Interviewer: The target is 3-hydroxybutyryl-CoA dehydratase from Gammaproteobacteria, with this sequence: MSKFDELNGFDALHGYWLEDLTIGQTAVSSRTITEAAVELFGGISGDLNPTHFSDDFAKKERFGKRIVHGMLTMSHITGTLAAKLPGPGCLYMSQSVKFLAPVNIGDTVTTKIEIKEIDSKKGKVKLKTDQFVGDTQCVDGEAMLWVPSRDKK

The starting minibinder is: GESVRERVRRLNLIEFLQNAQERAKDKFRRYMAKLRKKLKESGGKSEETKRQMVELVKLHKKQMRLLEELLAEAQ

A model of the two together, with the target as the first chain:
Amino acid sequence: MSKFDELNGFDALHGYWLEDLTIGQTAVSSRTITEAAVELFGGISGDLNPTHFSDDFAKKERFGKRIVHGMLTMSHITGTLAAKLPGPGCLYMSQSVKFLAPVNIGDTVTTKIEIKEIDSKKGKVKLKTDQFVGDTQCVDGEAMLWVPSRDKK
Amino acid sequence: GESVRERVRRLNLIEFLQNAQERAKDKFRRYMAKLRKKLKESGGKSEETKRQMVELVKLHKKQMRLLEELLAEAQ
Repeated sequence: MSKFDELNGFDALHGYWLEDLTIGQTAVSSRTITEAAVELFGGISGDLNPTHFSDDFAKKERFGKRIVHGMLTMSHITGTLAAKLPGPGCLYMSQSVKFLAPVNIGDTVTTKIEIKEIDSKKGKVKLKTDQFVGDTQCVDGEAMLWVPSRDKK
Repeated sequence: GESVRERVRRLNLIEFLQNAQERAKDKFRRYMAKLRKKLKESGGKSEETKRQMVELVKLHKKQMRLLEELLAEAQ
């Protein structure tokens, strides 16, 4: 039996179960958006808008320098949800976002999530999912997840 | 050396294991706090709660040892 199989037998690889979650519970992650991340996201998304890639093009645009794809920034939300809270095993049902401020290549984006509602019968969990660069909020968001129950497996 | 793909997989594994470790510590603190409260409410007399606390410590120690070993191997 591998060490991974042994950990899985203790549920150590699984995230929080529905019964373990608490309204007001939080998690935070930070991730710097690099040139490589922007290039990869352009390739996987097909969003090759020069506002994300060309300094000369972006110089003439509203923000004066290249900005990060809003969808790349918000993608950090699923990483935080899946890795920290509720962690592995949850199912992403919906996400709403408002993009409040631009993010520049090289910025470190902090994602803050908080459990706002738990529907114990349906296994649905609503989370506030906000993102910041320094003191500036760049994303205001809300996620709905399904979280497995230890008792209803 | 290590290829770019191998390095990416290794760094992702390290991050995954660190998150699992952080979560395991939080789960242990929360479960132990619930058991301590339950024991206090029994006036320190619930033998079943005491047994549950012992088993939780044993489980936590095994989980932490395995996670530490996997992290050491990956780093």

Designer: Every structure here, and every gain, loss or neutral effect, is a computational estimate rather than a measurement.

Interviewer: What does K25Q, in the binder's first helix, do?

Designer: The predicted effect is neutral, so the starting design remains the reference, the best design so far. Neither lysine nor glutamine keeps a steady contact with the target, which probably explains why the charge matters little.

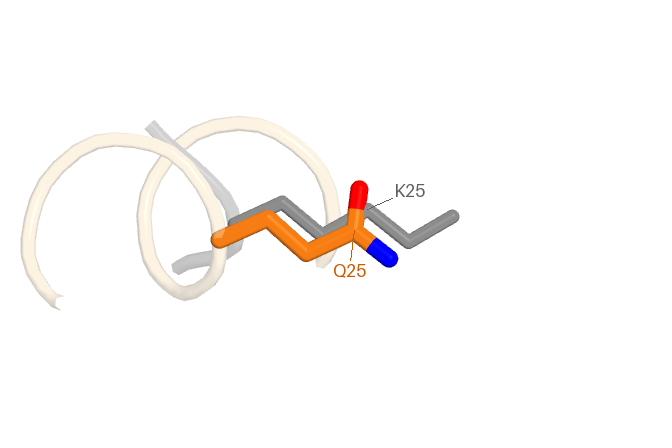
Binder change K25Q, with the old side chain gray and the new one orange; target residues, blue in close-ups, are too distant to appear here. Dashes in these pictures mark polar contacts in a single prediction; the discussion ignores those that don't recur across predictions.

Interviewer: What about E15D, K27R and R30P in the first helix, with L70G in the second?

Designer: That mutant ranks worse and is dropped. In the reference, binder E15 forms a salt bridge with target R31, and binder K27 hydrogen-bonds to the target backbone at H14 and G15. Binder R30 rests against target Q25, and binder L70 against target K3 and F4. The mutant cannot be placed reliably, so its contacts are unknown. Proline and glycine both tend to destabilize helices, but no single change can be blamed.

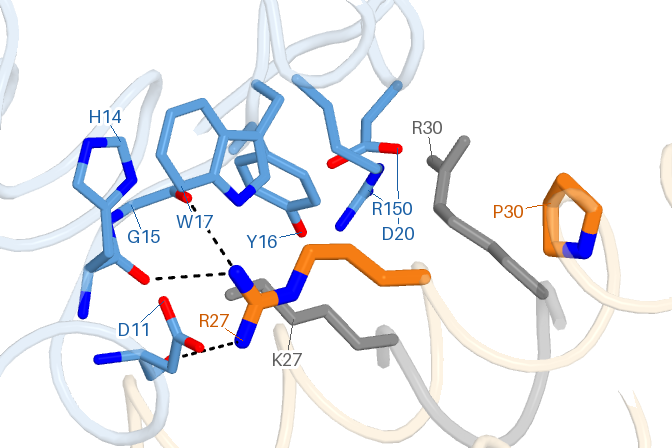
Binder changes K27R and R30P, with target D11, H14, G15, Y16, W17, D20 and R150.

Interviewer: And L66I, in the second helix?

Designer: It ranks about the same, and the reference stays. Isoleucine lies against target K3, E6, L7 and F10 just as leucine does, so this patch seems to accept either branching pattern.

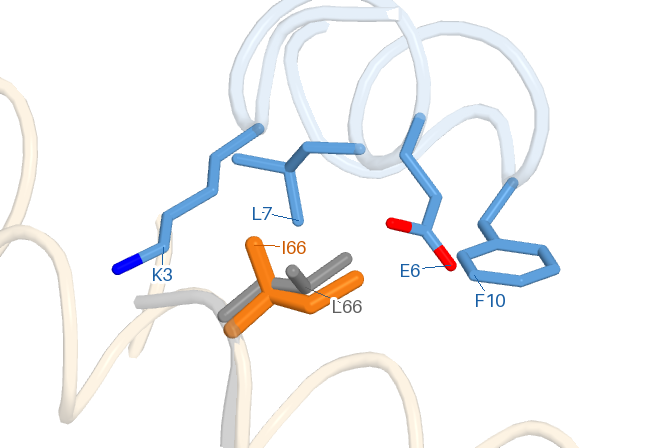
Binder change L66I beside target K3, E6, L7 and F10.

Interviewer: How does Y31R, in the first helix, fare?

Designer: The modelled interface improves greatly, and this mutant becomes the reference. The tyrosine hydrogen-bonds to target D20 and R150, whereas arginine forms salt bridges with target D11 and D20. A long, positive side chain plausibly suits these carboxylates well enough to outweigh the like charge of target R150, which it lies against.

Other contacts shift too. Binder F16 gains target P88, binder K27 bonds to the backbone of target D11, and binder R30 bonds to target T22, while the second helix gives up contacts with target F10.

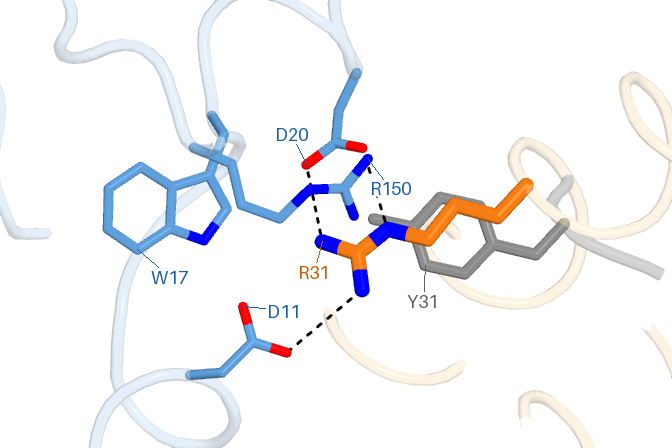
Binder change Y31R, with target D11, W17, D20 and R150.

Interviewer: What happens with R23F, on the same helix?

Designer: It is a far poorer predicted binder, so arginine stays. Binder R23 hydrogen-bonds to the target backbone at L13, H14 and A83. Phenylalanine touches a broad target surface, including G15, Y16, A83, K84 and P88, but its ring cannot donate those bonds. I infer that the site favors a donor for its backbone carbonyls over extra nonpolar contact.

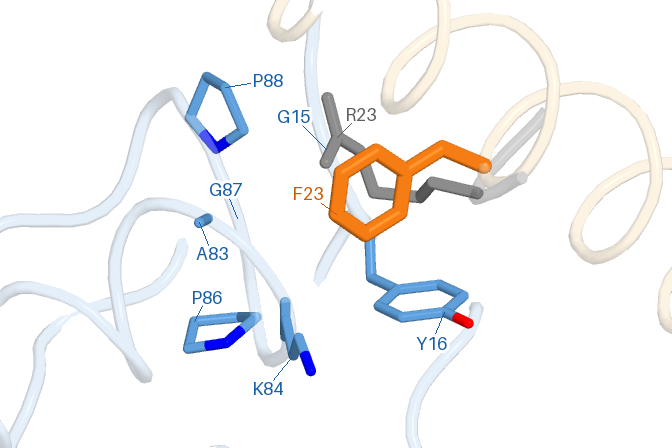
Binder change R23F among target G15, Y16, A83, K84, P86, G87 and P88.

Interviewer: Suppose the binder takes L13M, R31Y, E47K and R65K together.

Designer: The predicted effect is strongly negative, and none is kept. Binder positions 13 and 47 have no lasting target contact before or after, and position 65 loses only a glancing one with target L7. The restored tyrosine at 31 holds no steady contact, and the salt bridges to target D11 and D20 vanish. That is the likeliest cause, given the effect of Y31R alone, though the other changes may contribute.

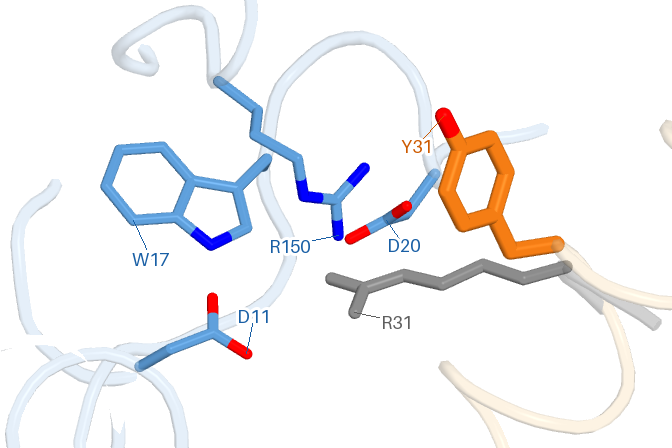
Binder change R31Y, with target D11, W17, D20 and R150.

Interviewer: How about R23H with the second-helix changes R65K, L67I and E69L?

Designer: This ranks far worse, leaving the reference in place. Histidine bonds to the target backbone at A83 and K84, but lacks arginine's bonds to target L13 and H14, perhaps because it is shorter. E69L removes a salt bridge with target K3, binder I67 only grazes target A12 where leucine sits against it, and binder K65 has no steady partner. Binder R31 also loses its bridge to target D11. These losses cannot be weighed separately.

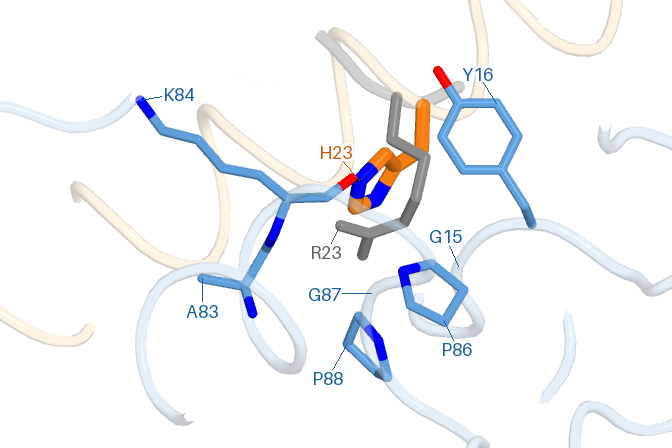
Binder change R23H near target G15, Y16, A83, K84 and P88.

Interviewer: What comes of F16L, N19W, R31D and L59H?

Designer: The set is computed to be highly unfavorable and is discarded. In the reference, binder F16 meets target L13 and P88, binder N19 meets target A83, and binder L59 meets target N8. The mutant has no trustworthy placement. Aspartate at 31 would put a negative charge beside target D11 and D20, so repulsion is a reasonable but unproven explanation.

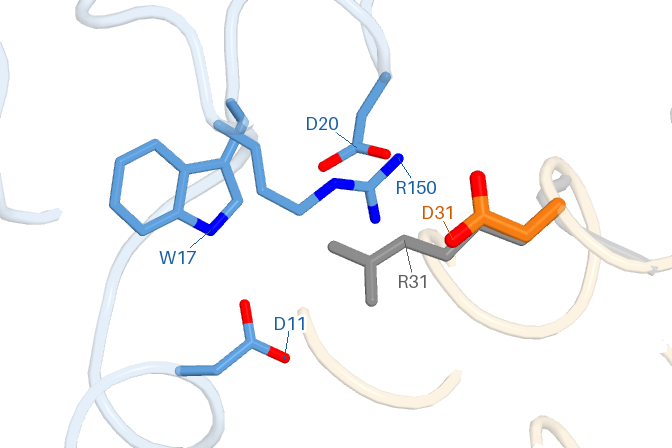
Binder change R31D, overlaid on the reference pose, with target D11, W17, D20 and R150.

Interviewer: And L59A alone, in the second helix?

Designer: It is a better predicted binder and becomes the reference, carrying Y31R with it. Leucine leans on target N8, whereas with alanine that contact becomes a backbone hydrogen bond. Binder Q63 also settles against target N8. The smaller side chain may let the helix approach more closely.

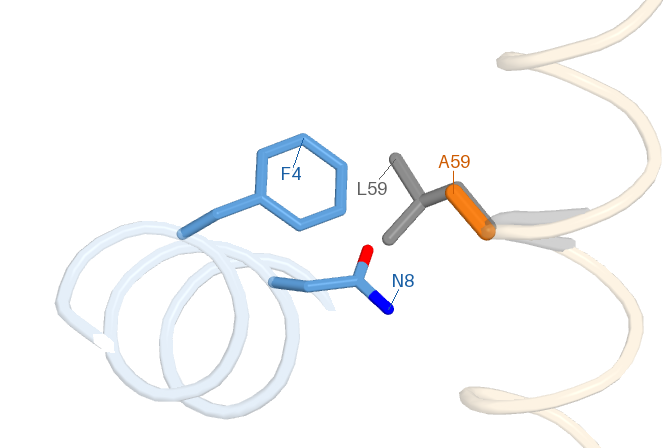
Binder change L59A beside target F4 and N8.

Interviewer: What does L66Y do, further along that helix?

Designer: The modelled interface deteriorates, so the reference is unchanged. Leucine now only brushes target G9 and A12, while tyrosine spreads over target K3, F4, L7, G9 and L13. Binder Q63 trades its contact with target N8 for one with target D11. Since the mutant mostly gains contacts, they do not readily explain the result.

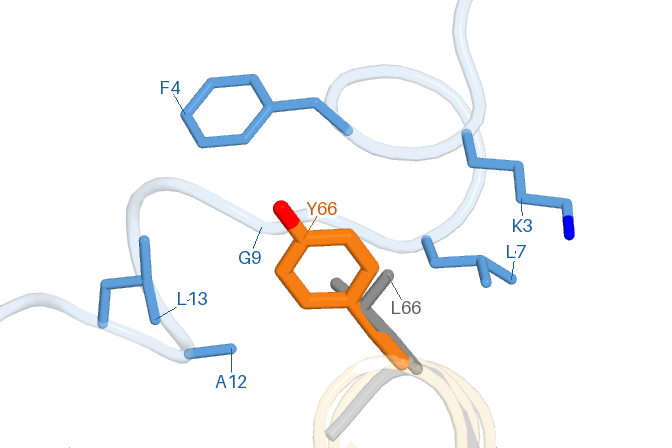
Binder change L66Y, with target K3, F4, L7, G9, A12 and L13.

Interviewer: Back on the first helix, what about K34A?

Designer: It ranks far worse, and lysine is retained. Binder K34 hydrogen-bonds to the backbone of target E19, while alanine has no steady contact. Binder K27 also loses touch with target D20. Lysine's reach and terminal amine may help anchor this part of the helix.

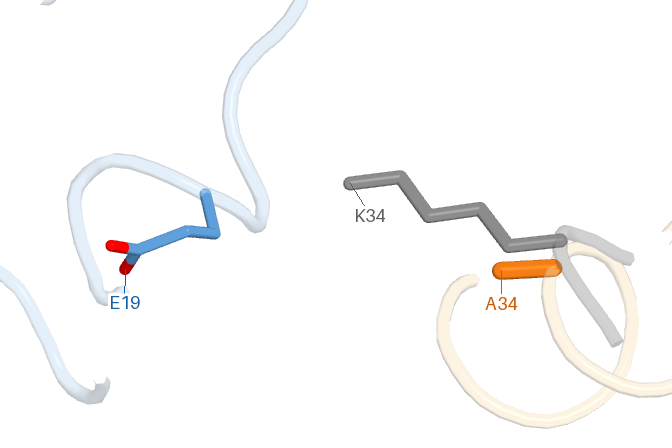
Binder change K34A near target E19.

Interviewer: And R30Y, a helical turn away?

Designer: The predicted effect is large and negative, so it is not carried forward. Arginine hydrogen-bonds to target T22 and lies along target Q25. Tyrosine rests on target D20 instead, and binder Q63 loses target N8. The rigid ring apparently cannot put its hydroxyl where the flexible arginine puts its donor groups.

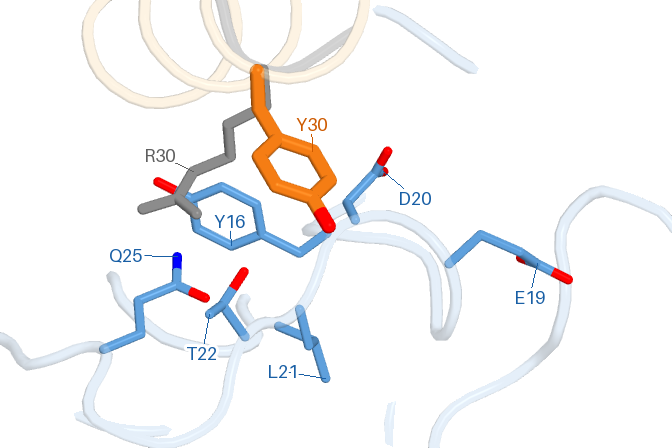
Binder change R30Y, with target Y16, E19, D20, L21, T22 and Q25.

Interviewer: How does K34W compare with the reference?

Designer: It is a far poorer predicted binder and is set aside. Tryptophan loses the bond to the backbone of target E19 and finds no lasting replacement. Binder R31 also loses its salt bridges with target D11 and D20, although contacts appear elsewhere with target F4 and F10. With both small and bulky replacements ranking poorly, lysine's flexible, charged tip seems more important than its size.

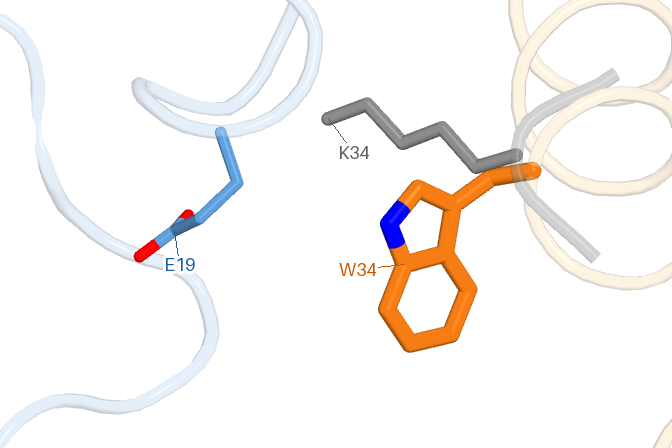
Binder change K34W near target E19.

Interviewer: What about L17I, R23S, D26I and R31Y, all in the first helix?

Designer: Together they are computed to be very unfavorable, and the reference stands. Binder L17 only skims target L13, but the other changes replace the binder's R23 with its backbone bonds, its D26 with a hydrogen bond to target Y16, and its R31 with its salt bridges. No dependable pose emerges for the mutant, so disruption of that polar network is only a likely reason.

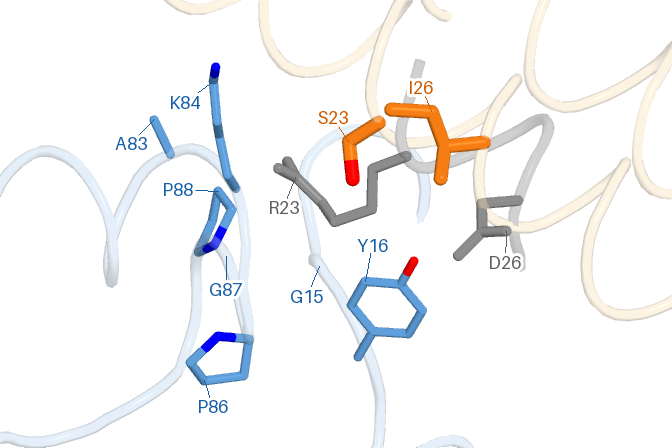
Binder changes R23S and D26I, with target G15, Y16, A83, K84 and P88.

Interviewer: What about Q18K in the first helix, with T49I, K62W and L66Y in the second?

Designer: The combination is computed to be favorable, and all four changes enter the reference. Binder positions 18 and 49 have no steady target contact in either form. At 62, lysine's salt bridge with target D5 gives way to a tryptophan that hydrogen-bonds to the same residue and covers target F4, D5, N8 and G9. Binder Y66 now sits against target G9, A12 and L13.

L66Y alone ranks worse, so context matters. Tryptophan may supply the gain or steer the neighboring tyrosine into a better position, but no mutant isolates it.

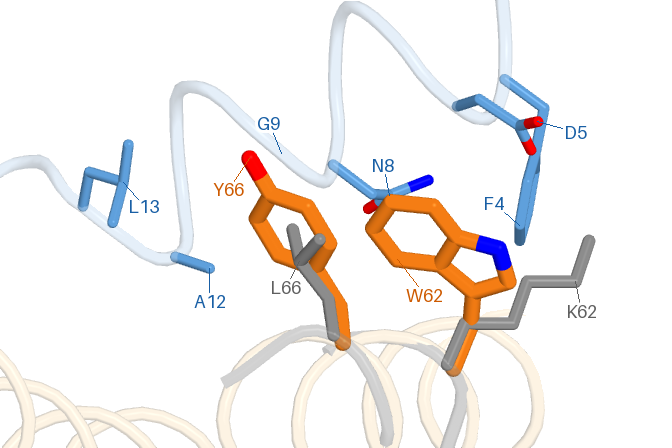
Binder changes K62W and L66Y, with target F4, D5, N8, G9, A12 and L13.

Interviewer: How do A20I, R23I, K27T and R30L fare in the first helix?

Designer: The mutant ranks far worse and is not kept. In the reference, binder A20 scarcely reaches target A12, binder R23 and K27 bond to the target backbone, and binder R30 bonds to target T22. That lysine also forms a salt bridge with target D11. The mutant's placement is too uncertain to give contacts, but shorter, uncharged side chains would presumably struggle to maintain these interactions.

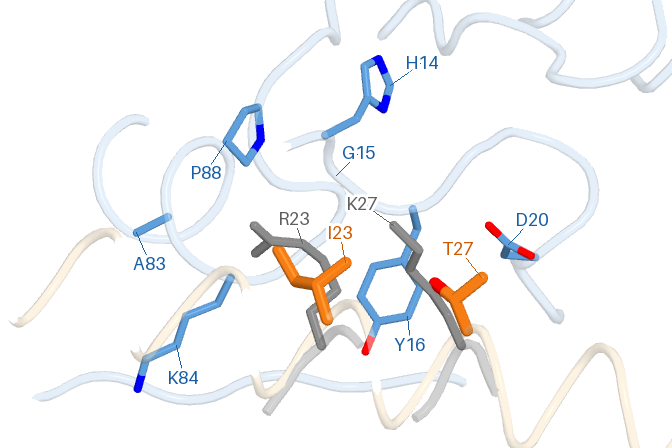
Binder changes R23I and K27T, overlaid on the reference pose, with target H14, G15, Y16, D20, A83, K84 and P88.

Interviewer: Which design ranks best overall?

Designer: The one carrying Q18K, Y31R, T49I, L59A, K62W and L66Y. It ranks far better than the start, and its interface is predicted with confidence. Its sequence is: GESVRERVRRLNLIEFLKNAQERAKDKFRRRMAKLRKKLKESGGKSEEIKRQMVELVKAHKWQMRYLEELLAEAQ

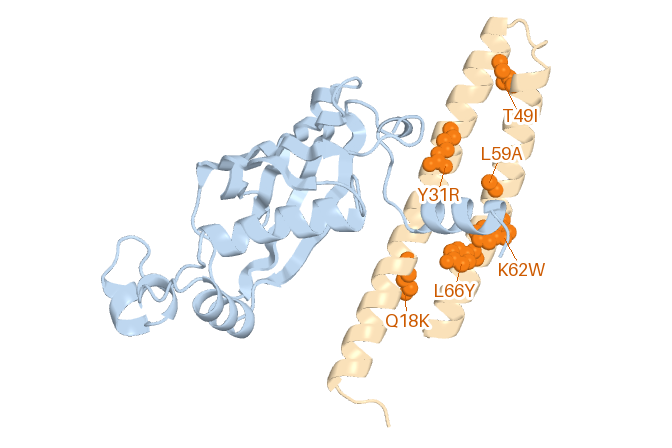
The whole final complex, with the target pale blue, the binder pale orange and side chains that differ from the start as orange spheres.

Interviewer: What does this target want from a binder?

Designer: The predictions favor long, positive hydrogen-bond donors along the first helix. Binder R31 pairs with target D11 and D20, binder R23 reaches the target backbone at H14 and A83, binder R30 bonds to target T22, and binder K34 reaches the backbone of target E19. Single changes support each of these. The binder's F16, D26 and K27 also sit in the interface, though they are only changed in groups.

On the second helix, the predictions favor a small alanine at 59 beside target N8. They also favor the set that lays binder W62 and Y66 across the target surface from F4 to L13. They disfavor tyrosine at 66 on its own, aromatic replacements at 23, 30, 31 or 34, alanine at 34, and combinations that introduce helix breakers or strip the first helix of its charged contacts.